# Fitting a nanobody to an SGF29 domain from Giardia

How does a small protein grip a surface where greasy and polar groups sit side by side? The site studied here, on the SGF29 C-terminal domain-containing protein from Giardia, mixes tryptophans and aliphatic side chains with arginine, asparagine and serine. A binder has to cover the former without stranding the latter away from water. All structures and binding effects below were computed, and only experiments could confirm them.

Target sequence: MQKGQSVVAYVKVPYDDEMCWILANLIEVESTDGTCVVEDIVEEQPNMKRESYRVSSKHVVKFPQRGAEYKAGDRVLAVWYETNTQNWTSILYPATVLQAYPSTSIPSSVVVKLRYDGDPKISYINALWVIAAPEL

Starting nanobody: EVQLVESGGGVVQPGGSLRLSCAASGSISGISITAWYRQAPGKQRELVALIILFNITYSADSVKGRFTISRVNAKDTVYLQMNSLRPEDTALYYCYMFKQPGDDPKEYWGQGTLVTVSS

Predicted starting complex, target first:
């Protein structure tokens, strides 16, 4: 991974008690202690500095991942569309793949049929918004 | 129905530059992916570059460092700046948008704009 690379990173955000997977930019590559530094891809508040986090390199994944193949039962993280705000989240949420299949328009493009944890609805997400769930 | 309209294609000499643009004919909410694809004669359509939410970008290795995708925040317009053009960049270039509001995904394609790189 290179400095400036878009990534997904496992961090504790300032306003939540639980760890979450966020979209971020890599601002320091892996150091000798096995950590790197990421910067949140969004500002928490307008005109505020983006939050930076020192994280284990094992908890940092390139984004987007091109050419990943998914099958039923795979555990993934995927970007969520928040209907109340009509915006896509910069936080990725855990889900299970139900099926993956080629786009009707591009033979190499993939749409992933998945169910988010705790959501009774099935979602169809382009593979560009999906990563394999990292081991914690 | 929304239509994507490409422009900016043409004939250029090797080493030249072109800027492609793509605009939607109407407002599209929920666009999560915008991309440029290309198809050369006898080849499959291939991804050139994409820009997704939060201005995350990706470019194919064959064009990395030469092509830049960008978006103007106040418009539903995306651009492909093509520099240091080579004969192998000759292709029909298509604009692509993917709408993902909730669980109803849709794909949108432009008709394509021709780029010819020759001396």
């Amino acid at each position: 991974m290179q400095k400036g690379q878009s990534v997904v990173a496992y961090v504790k955000v300032p306003y939540d008690d639980e760890m979450c997977w966020i979209l971020a930019n890599l601002i320091e590559v892996e150091s000798t202690d096995g950590t790197c530094v990421v910067e949140d891809i969004v500002e928490e508040q307008p005109n505020m500095k983006r939050e930076s986090y020192r994280v284990s390199s094992k908890h940092v994944v390139k984004f987007p991942q091109r050419g990943a193949e998914y099958k039923a039962g795979d555990r993934v993280l995927a970007v969520w569309y928040e209907t109340n705000t009509q915006n896509w989240t910069s936080i990725l949420y855990p889900a299970t793949v139900l099926q993956a299949y080629p786009s009707t328009s591009i033979p190499s493009s993939v749409v992933v049929k998945l169910r988010y944890d705790g959501d009774p609805k099935i979602s169809y997400i382009n593979a560009l918004w999906v990563i394999a769930a990292p081991e914690l | 129905e929304v239509q994507l309209v490409e422009s900016g294609g043409g004939v250029v000499q090797p080493g030249g530059s072109l800027r492609l643009s793509c605009a939607a004919s109407g407002s599209i909410s929920g666009i999560s992916i915008t991309a440029w694809y290309r198809q050369a004669p006898g080849k499959q359509r291939e991804l050139v570059a994409l820009i997704i939410l939060f201005n995350i970008t990706y470019s194919a290795d064959s064009v990395k460092g030469r092509f830049t995708i960008s978006r103007v925040n106040a418009k539903d317009t995306v651009y492909l700046q093509m520099n240091s053009l080579r004969p192998e960049d000759t292709a029909l270039y298509y604009c692509y948008m993917f709408k993902q509001p909730g669980d109803d995904p849709k794909e949108y394609w432009g008709q394509g704009t021709l780029v010819t790189v020759s001396s």

Numbering runs sequentially along each chain, without an antibody scheme. At each step, a script made replacements in the template, meaning the best design so far.

Step 1. With I52L installed in CDR2, the nanobody was predicted to be a better binder. Ile52 had rested against the target's Trp129, and leucine kept that contact while also reaching Pro64. Moving the branch one carbon outward probably let it span both nonpolar rings. This variant became the template.

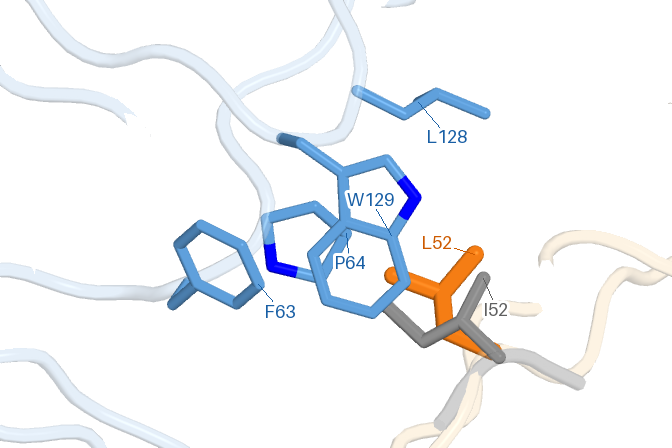
I52L beside target Phe63, Pro64, Leu128 and Trp129, with the old side chain gray, the new one orange and target residues blue. In every panel, a dashed line is a polar contact in that particular model; the discussion ignores those that don't recur across predictions.

Step 2. The computed verdict on I56F, also in CDR2, was much weaker binding. Ile56 had nestled among the target's Ser6, Leu23, Ile41 and Phe63, and the variant could not be placed reliably. A rigid ring may have been too large for that space.

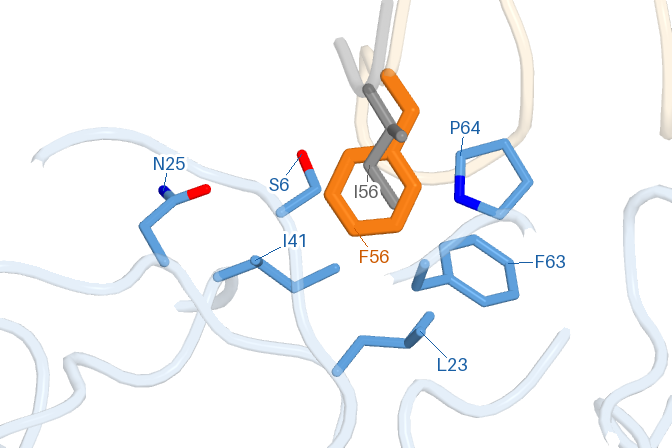
I56F with target Ser6, Leu23, Asn25, Ile41, Phe63 and Pro64.

Step 3. Predicted affinity fell sharply with I33L in CDR1 and G102S in CDR3. Ile33 had touched the target's Asn126, Leu128 and Trp129, whereas leucine retained only Leu128. Residue 102 remained peripheral. The poorer fit at 33 was a plausible cause, though the replacements were not separated.

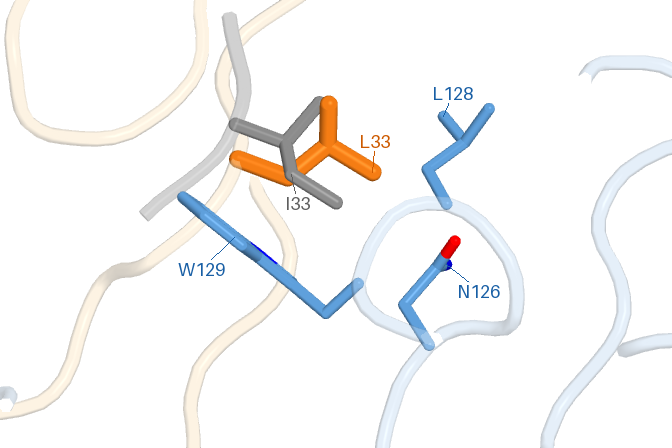
I33L with target Asn126, Leu128 and Trp129.

Step 4. Carrying Y58F in CDR2 and Q100I in CDR3, the nanobody was expected to bind far less well. Tyr58 had leaned on the target's Arg66, while Gln100 met Trp88 and hydrogen-bonded to the Tyr124 backbone. No dependable complex emerged. Isoleucine's side chain cannot make that bond, but either replacement could have been responsible.

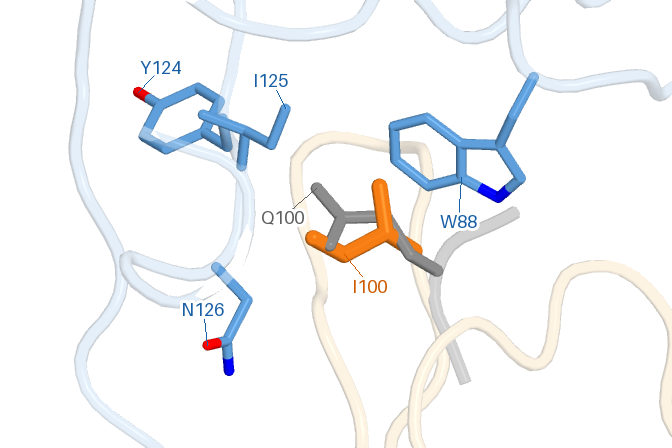
Q100I with target Trp88, Tyr124, Ile125 and Asn126.

Step 5. For L52I with F98Y in CDR3, modelled binding worsened. Restoring isoleucine gave up the target's Pro64, consistent with step 1. Phe98 had touched target Val111 and Asn126, and tyrosine kept only Asn126. Whether its hydroxyl added to the cost was unclear.

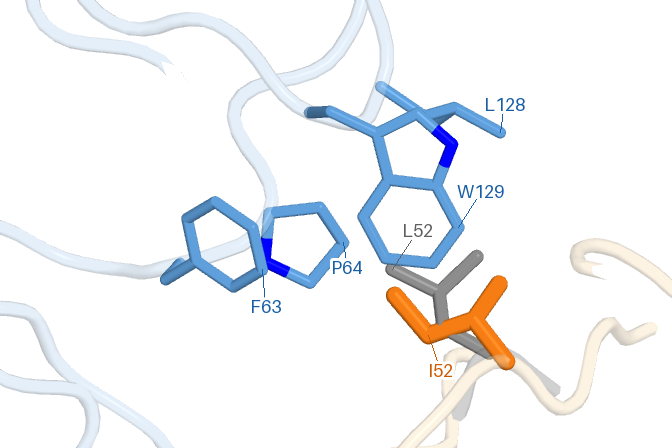
L52I with target Phe63, Pro64, Leu128 and Trp129.

Step 6. Predicted affinity for the I33S variant dropped steeply. Where isoleucine had covered the target's Asn126, Leu128 and Trp129, serine left no trustworthy binding arrangement. A small polar side chain probably could not fill this largely hydrophobic patch.

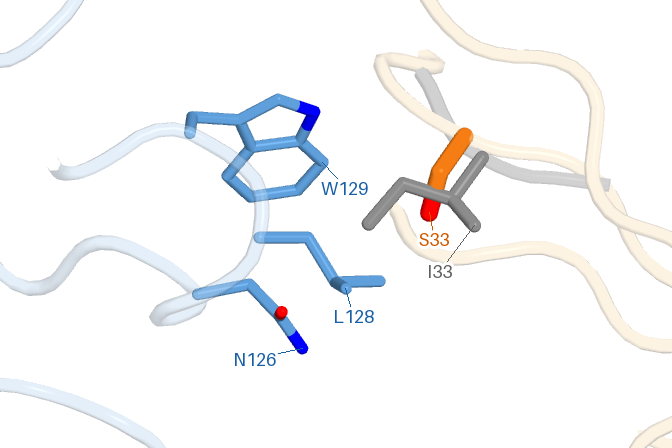
I33S with target Asn126, Leu128 and Trp129.

Step 7. With F54Y in CDR2, the design was computed to be a roughly equivalent binder. The ring stayed against the target's Leu23, Ile41, Val42 and Ser90, losing Thr89 but gaining a hydrogen bond to the Trp88 backbone. That bond may only have repaid the cost of taking a hydroxyl out of water. The template kept phenylalanine.

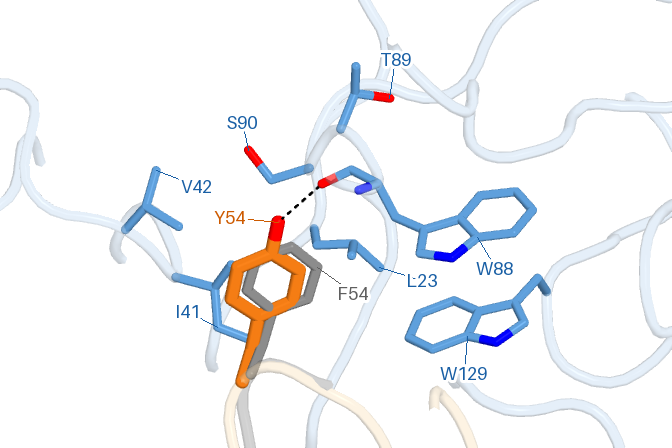
F54Y with target Leu23, Ile41, Val42, Trp88, Thr89, Ser90 and Trp129.

Step 8. The prediction for L53P in CDR2 was much poorer binding. Proline touched the target's Trp88 and Trp129, just as leucine had. Elsewhere, binder Phe54 gained Trp88, but Leu50 lost target Leu128 and Phe98 lost Val111. Proline's constrained backbone may have distorted the loop and shifted the fit.

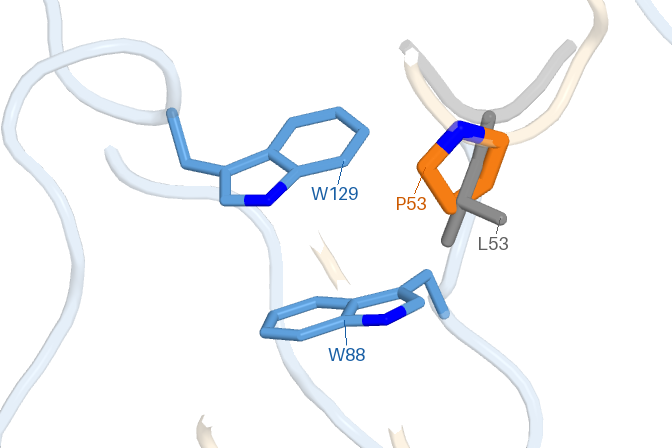
L53P with target Trp88 and Trp129.

Step 9. Predicted affinity went down with L53T and F54D together. Leu53 had lain against both target tryptophans, and Phe54 against the patch around Leu23, Ile41 and Val42. Neither new residue held a consistent contact, and the nanobody docked differently. Smaller, polar groups seemed ill suited to these greasy surfaces.

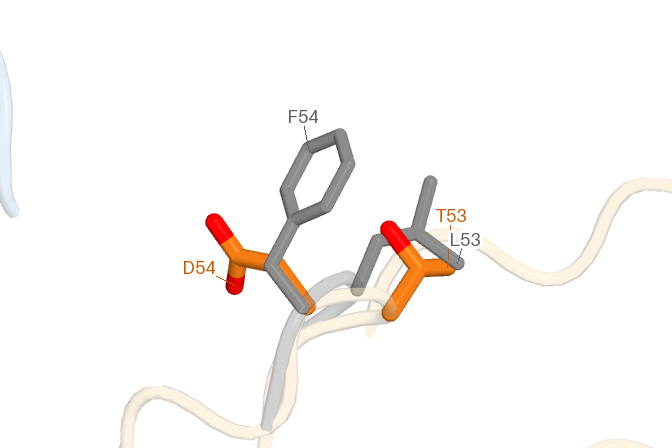
F54D and L53T, with the old binder overlaid on the new pose and no target residue near enough to draw.

Step 10. With L53R and F98Y, the nanobody was modelled as a far inferior binder. Arginine still met the target's Trp88 and Trp129 and added a hydrogen bond to Asn87. However, Tyr98 again lacked target Val111, and binder Phe54 lost Val42. The new bond evidently did not offset the costs, which could not be assigned to one replacement.

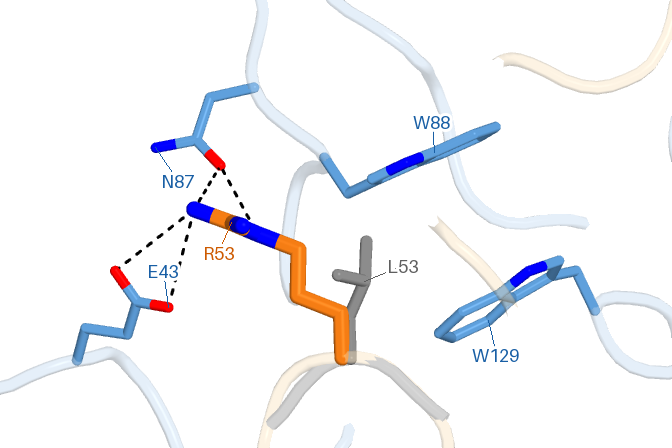
L53R with target Glu43, Asn87, Trp88 and Trp129.

Step 11. The computed verdict on S32T in CDR1 with Y58S was greatly improved binding. Threonine kept serine's contacts with the target's Trp88 and Trp129, bringing an extra methyl group. Tyr58 had merely leaned on target Arg66, whereas Ser58 hydrogen-bonded to it and touched Pro64. Binder Leu50 and the Ser59 backbone also engaged Arg66, and the Gln100 backbone bonded to Trp88. Removing the bulky ring may have allowed a closer approach, though neither replacement was tested alone. Both entered the template.

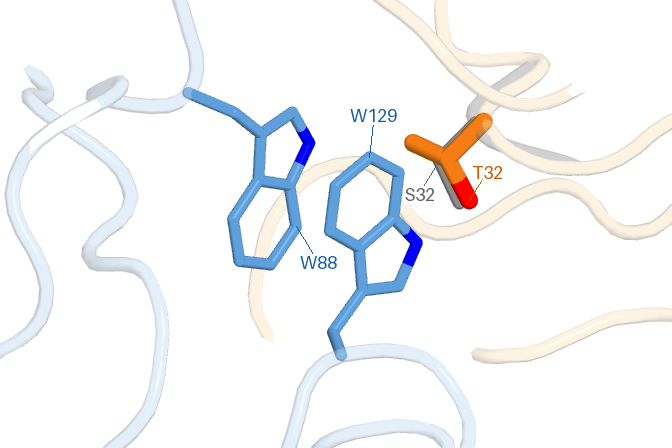
S32T with target Trp88 and Trp129.

Step 12. Predicted affinity stayed about level with F54Y and D103E. Tyrosine again bonded to the target's Trp88 backbone, this time giving up Thr89 and Trp129. In CDR3, Asp103 had only grazed the target, while the longer glutamate formed a salt bridge with its Lys121. Exposed salt bridges often contribute little, which may have applied here. Neither replacement was kept.

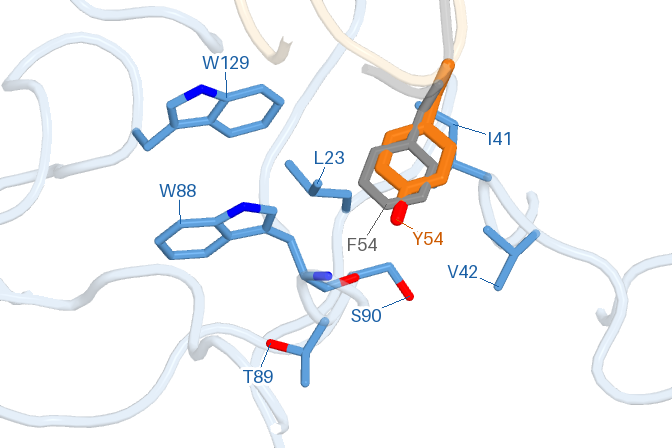
F54Y with target Leu23, Ile41, Val42, Trp88, Thr89, Ser90 and Trp129.

Step 13. With L52Q installed, the design was expected to be a much weaker binder. Glutamine retained the target's Trp129 but lost Pro64. Binder Leu50 also let go of Leu128, and the Gln100 backbone bond to Trp88 disappeared. An amide was probably a poor substitute for leucine's nonpolar tip.

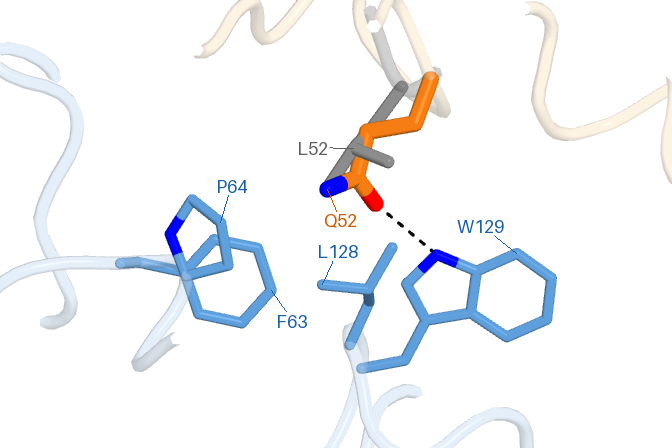
L52Q with target Phe63, Pro64, Leu128 and Trp129.

Step 14. For G102P with D103E, modelled binding held about steady. Proline only brushed the target's Tyr81, as glycine had, and Glu103 found no lasting partner this time. The binder's Gln100 backbone lost its bond to Trp88. This stretch of CDR3 seemed tolerant, and the template was unchanged.

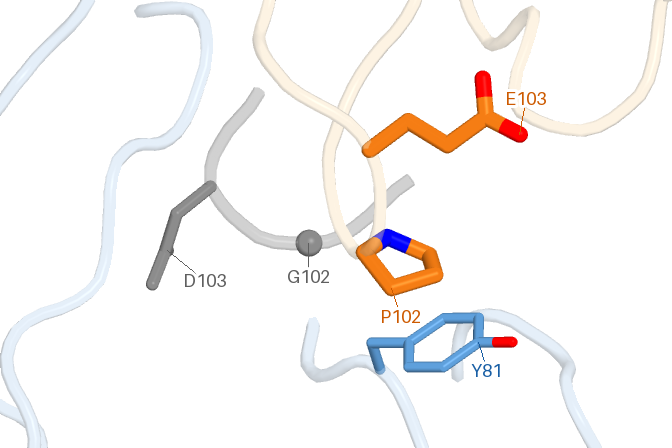
D103E and G102P near target Tyr81, with the old binder overlaid on the new pose.

Step 15. Predicted affinity plunged with I33R and, in CDR2, S59N. Ile33 had sat against the target's Asn126, Leu128 and Trp129, and Ser59 had bonded to Arg66 through its backbone. No reliable complex was obtained. Asparagine could in principle keep a backbone bond, making the long, charged arginine the likelier culprit.

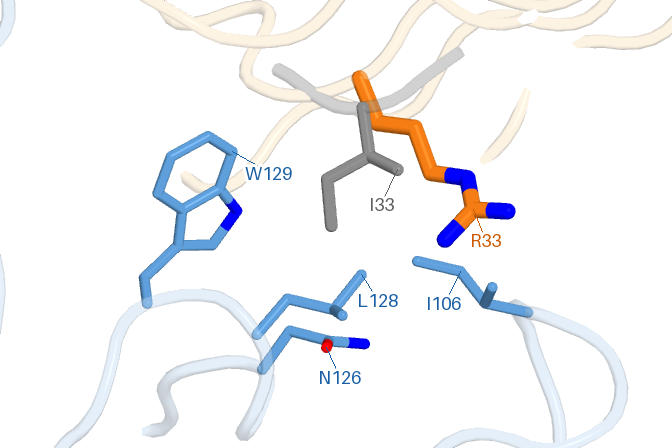
I33R with target Ile106, Asn126, Leu128 and Trp129.

Step 16. With L52V and T57S in CDR2, the nanobody was predicted to bind far less tightly. Valine kept the target's Trp129 but missed Pro64, and Ser57 lost threonine's faint touch on that same proline. Binder Phe54 also lost Trp129. As with isoleucine and glutamine at 52, losing Pro64 accompanied the decline, though T57S may have contributed.

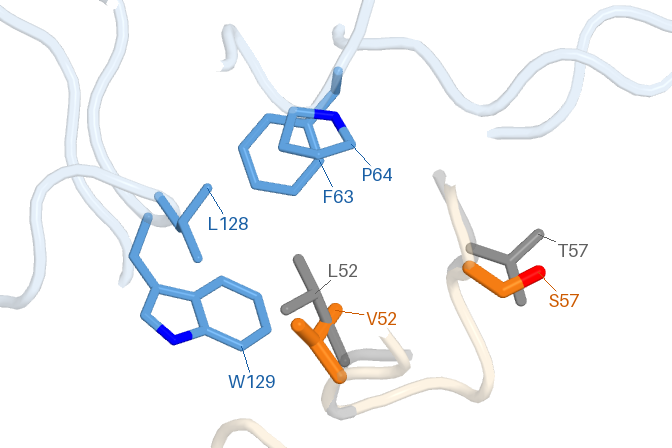
L52V and T57S with target Phe63, Pro64, Leu128 and Trp129.

Step 17. The computed verdict on G102P with P105A in CDR3 was improved binding. Pro102 now settled against the target's Tyr81, and Ala105 grazed Val111, where proline had made no consistent contact. In the framework, binder Tyr37 hydrogen-bonded to target Ser108 and Arg45 met Ile106, although the Gln100 backbone bond to Trp88 was lost. Since G102P had brought no gain alongside D103E, freeing the backbone at 105 may have helped the loop settle. Both replacements joined the template.

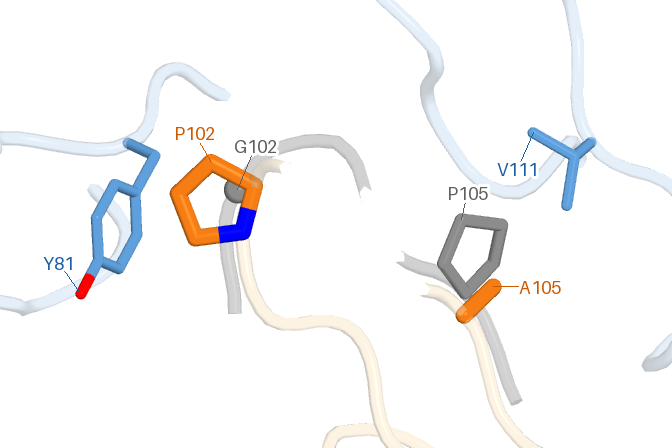
G102P and P105A with target Tyr81 and Val111.

Step 18. Predicted affinity fell a long way with L53I and Q100W. Isoleucine kept both target tryptophans. Trp100 retained target Trp88 and reached Tyr81, but gave up glutamine's hydrogen bond to the Tyr124 backbone. Binder Arg45, Phe54 and Tyr96 also lost interactions. The bulky ring may have unseated the interface, although L53I could have shared the blame.

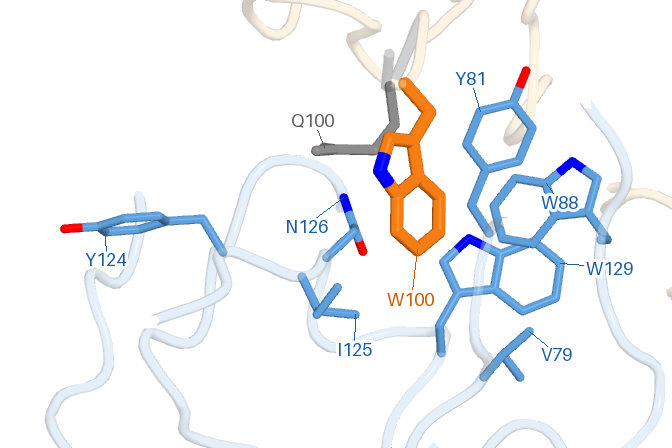
Q100W with target Val79, Tyr81, Trp88, Tyr124, Ile125, Asn126 and Trp129.

The best design overall came from step 17 and carried S32T, I52L, Y58S, G102P and P105A. It had a confidently modelled interface and was predicted to bind far better than the starting nanobody.

Final sequence: EVQLVESGGGVVQPGGSLRLSCAASGSISGITITAWYRQAPGKQRELVALILLFNITSSADSVKGRFTISRVNAKDTVYLQMNSLRPEDTALYYCYMFKQPPDDAKEYWGQGTLVTVSS

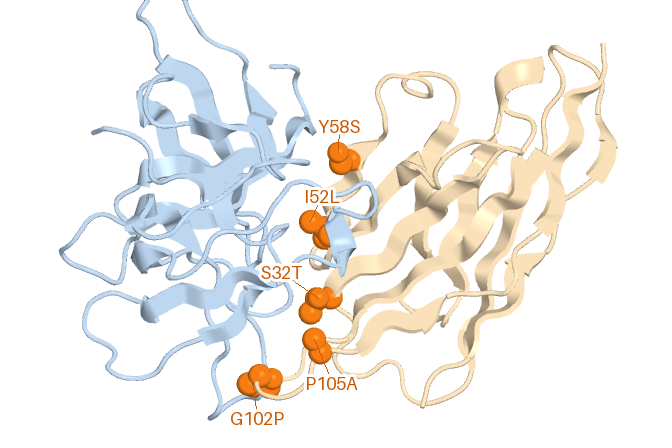
The final complex, with the target pale blue, the binder pale orange and side chains that differ from the start as orange spheres.

For this target, the predictions favored closely fitted hydrophobic side chains around its Trp88, Leu128 and Trp129: isoleucine at binder position 33, leucine at 53, and leucine at 52, which also reached Pro64. The target's Leu23 and Ile41 patch suited an aromatic ring at 54, either phenylalanine or tyrosine, and a compact isoleucine at 56.

On evidence from paired replacements, the predictions also favored threonine at 32, a small hydrogen-bonding serine at 58 facing target Arg66, phenylalanine at 98, and glutamine at 100 bonding to the target's Tyr124 backbone. Pro102 with Ala105 accompanied added framework contacts to the target's Ile106 and Ser108.

The changes to avoid, by these predictions, were polar or charged residues at 33 and 52, proline at 53, a bulky ring at 56 and probably a hydrophobic substitute at 100. An extra hydrogen bond or salt bridge was not enough in itself to raise predicted affinity.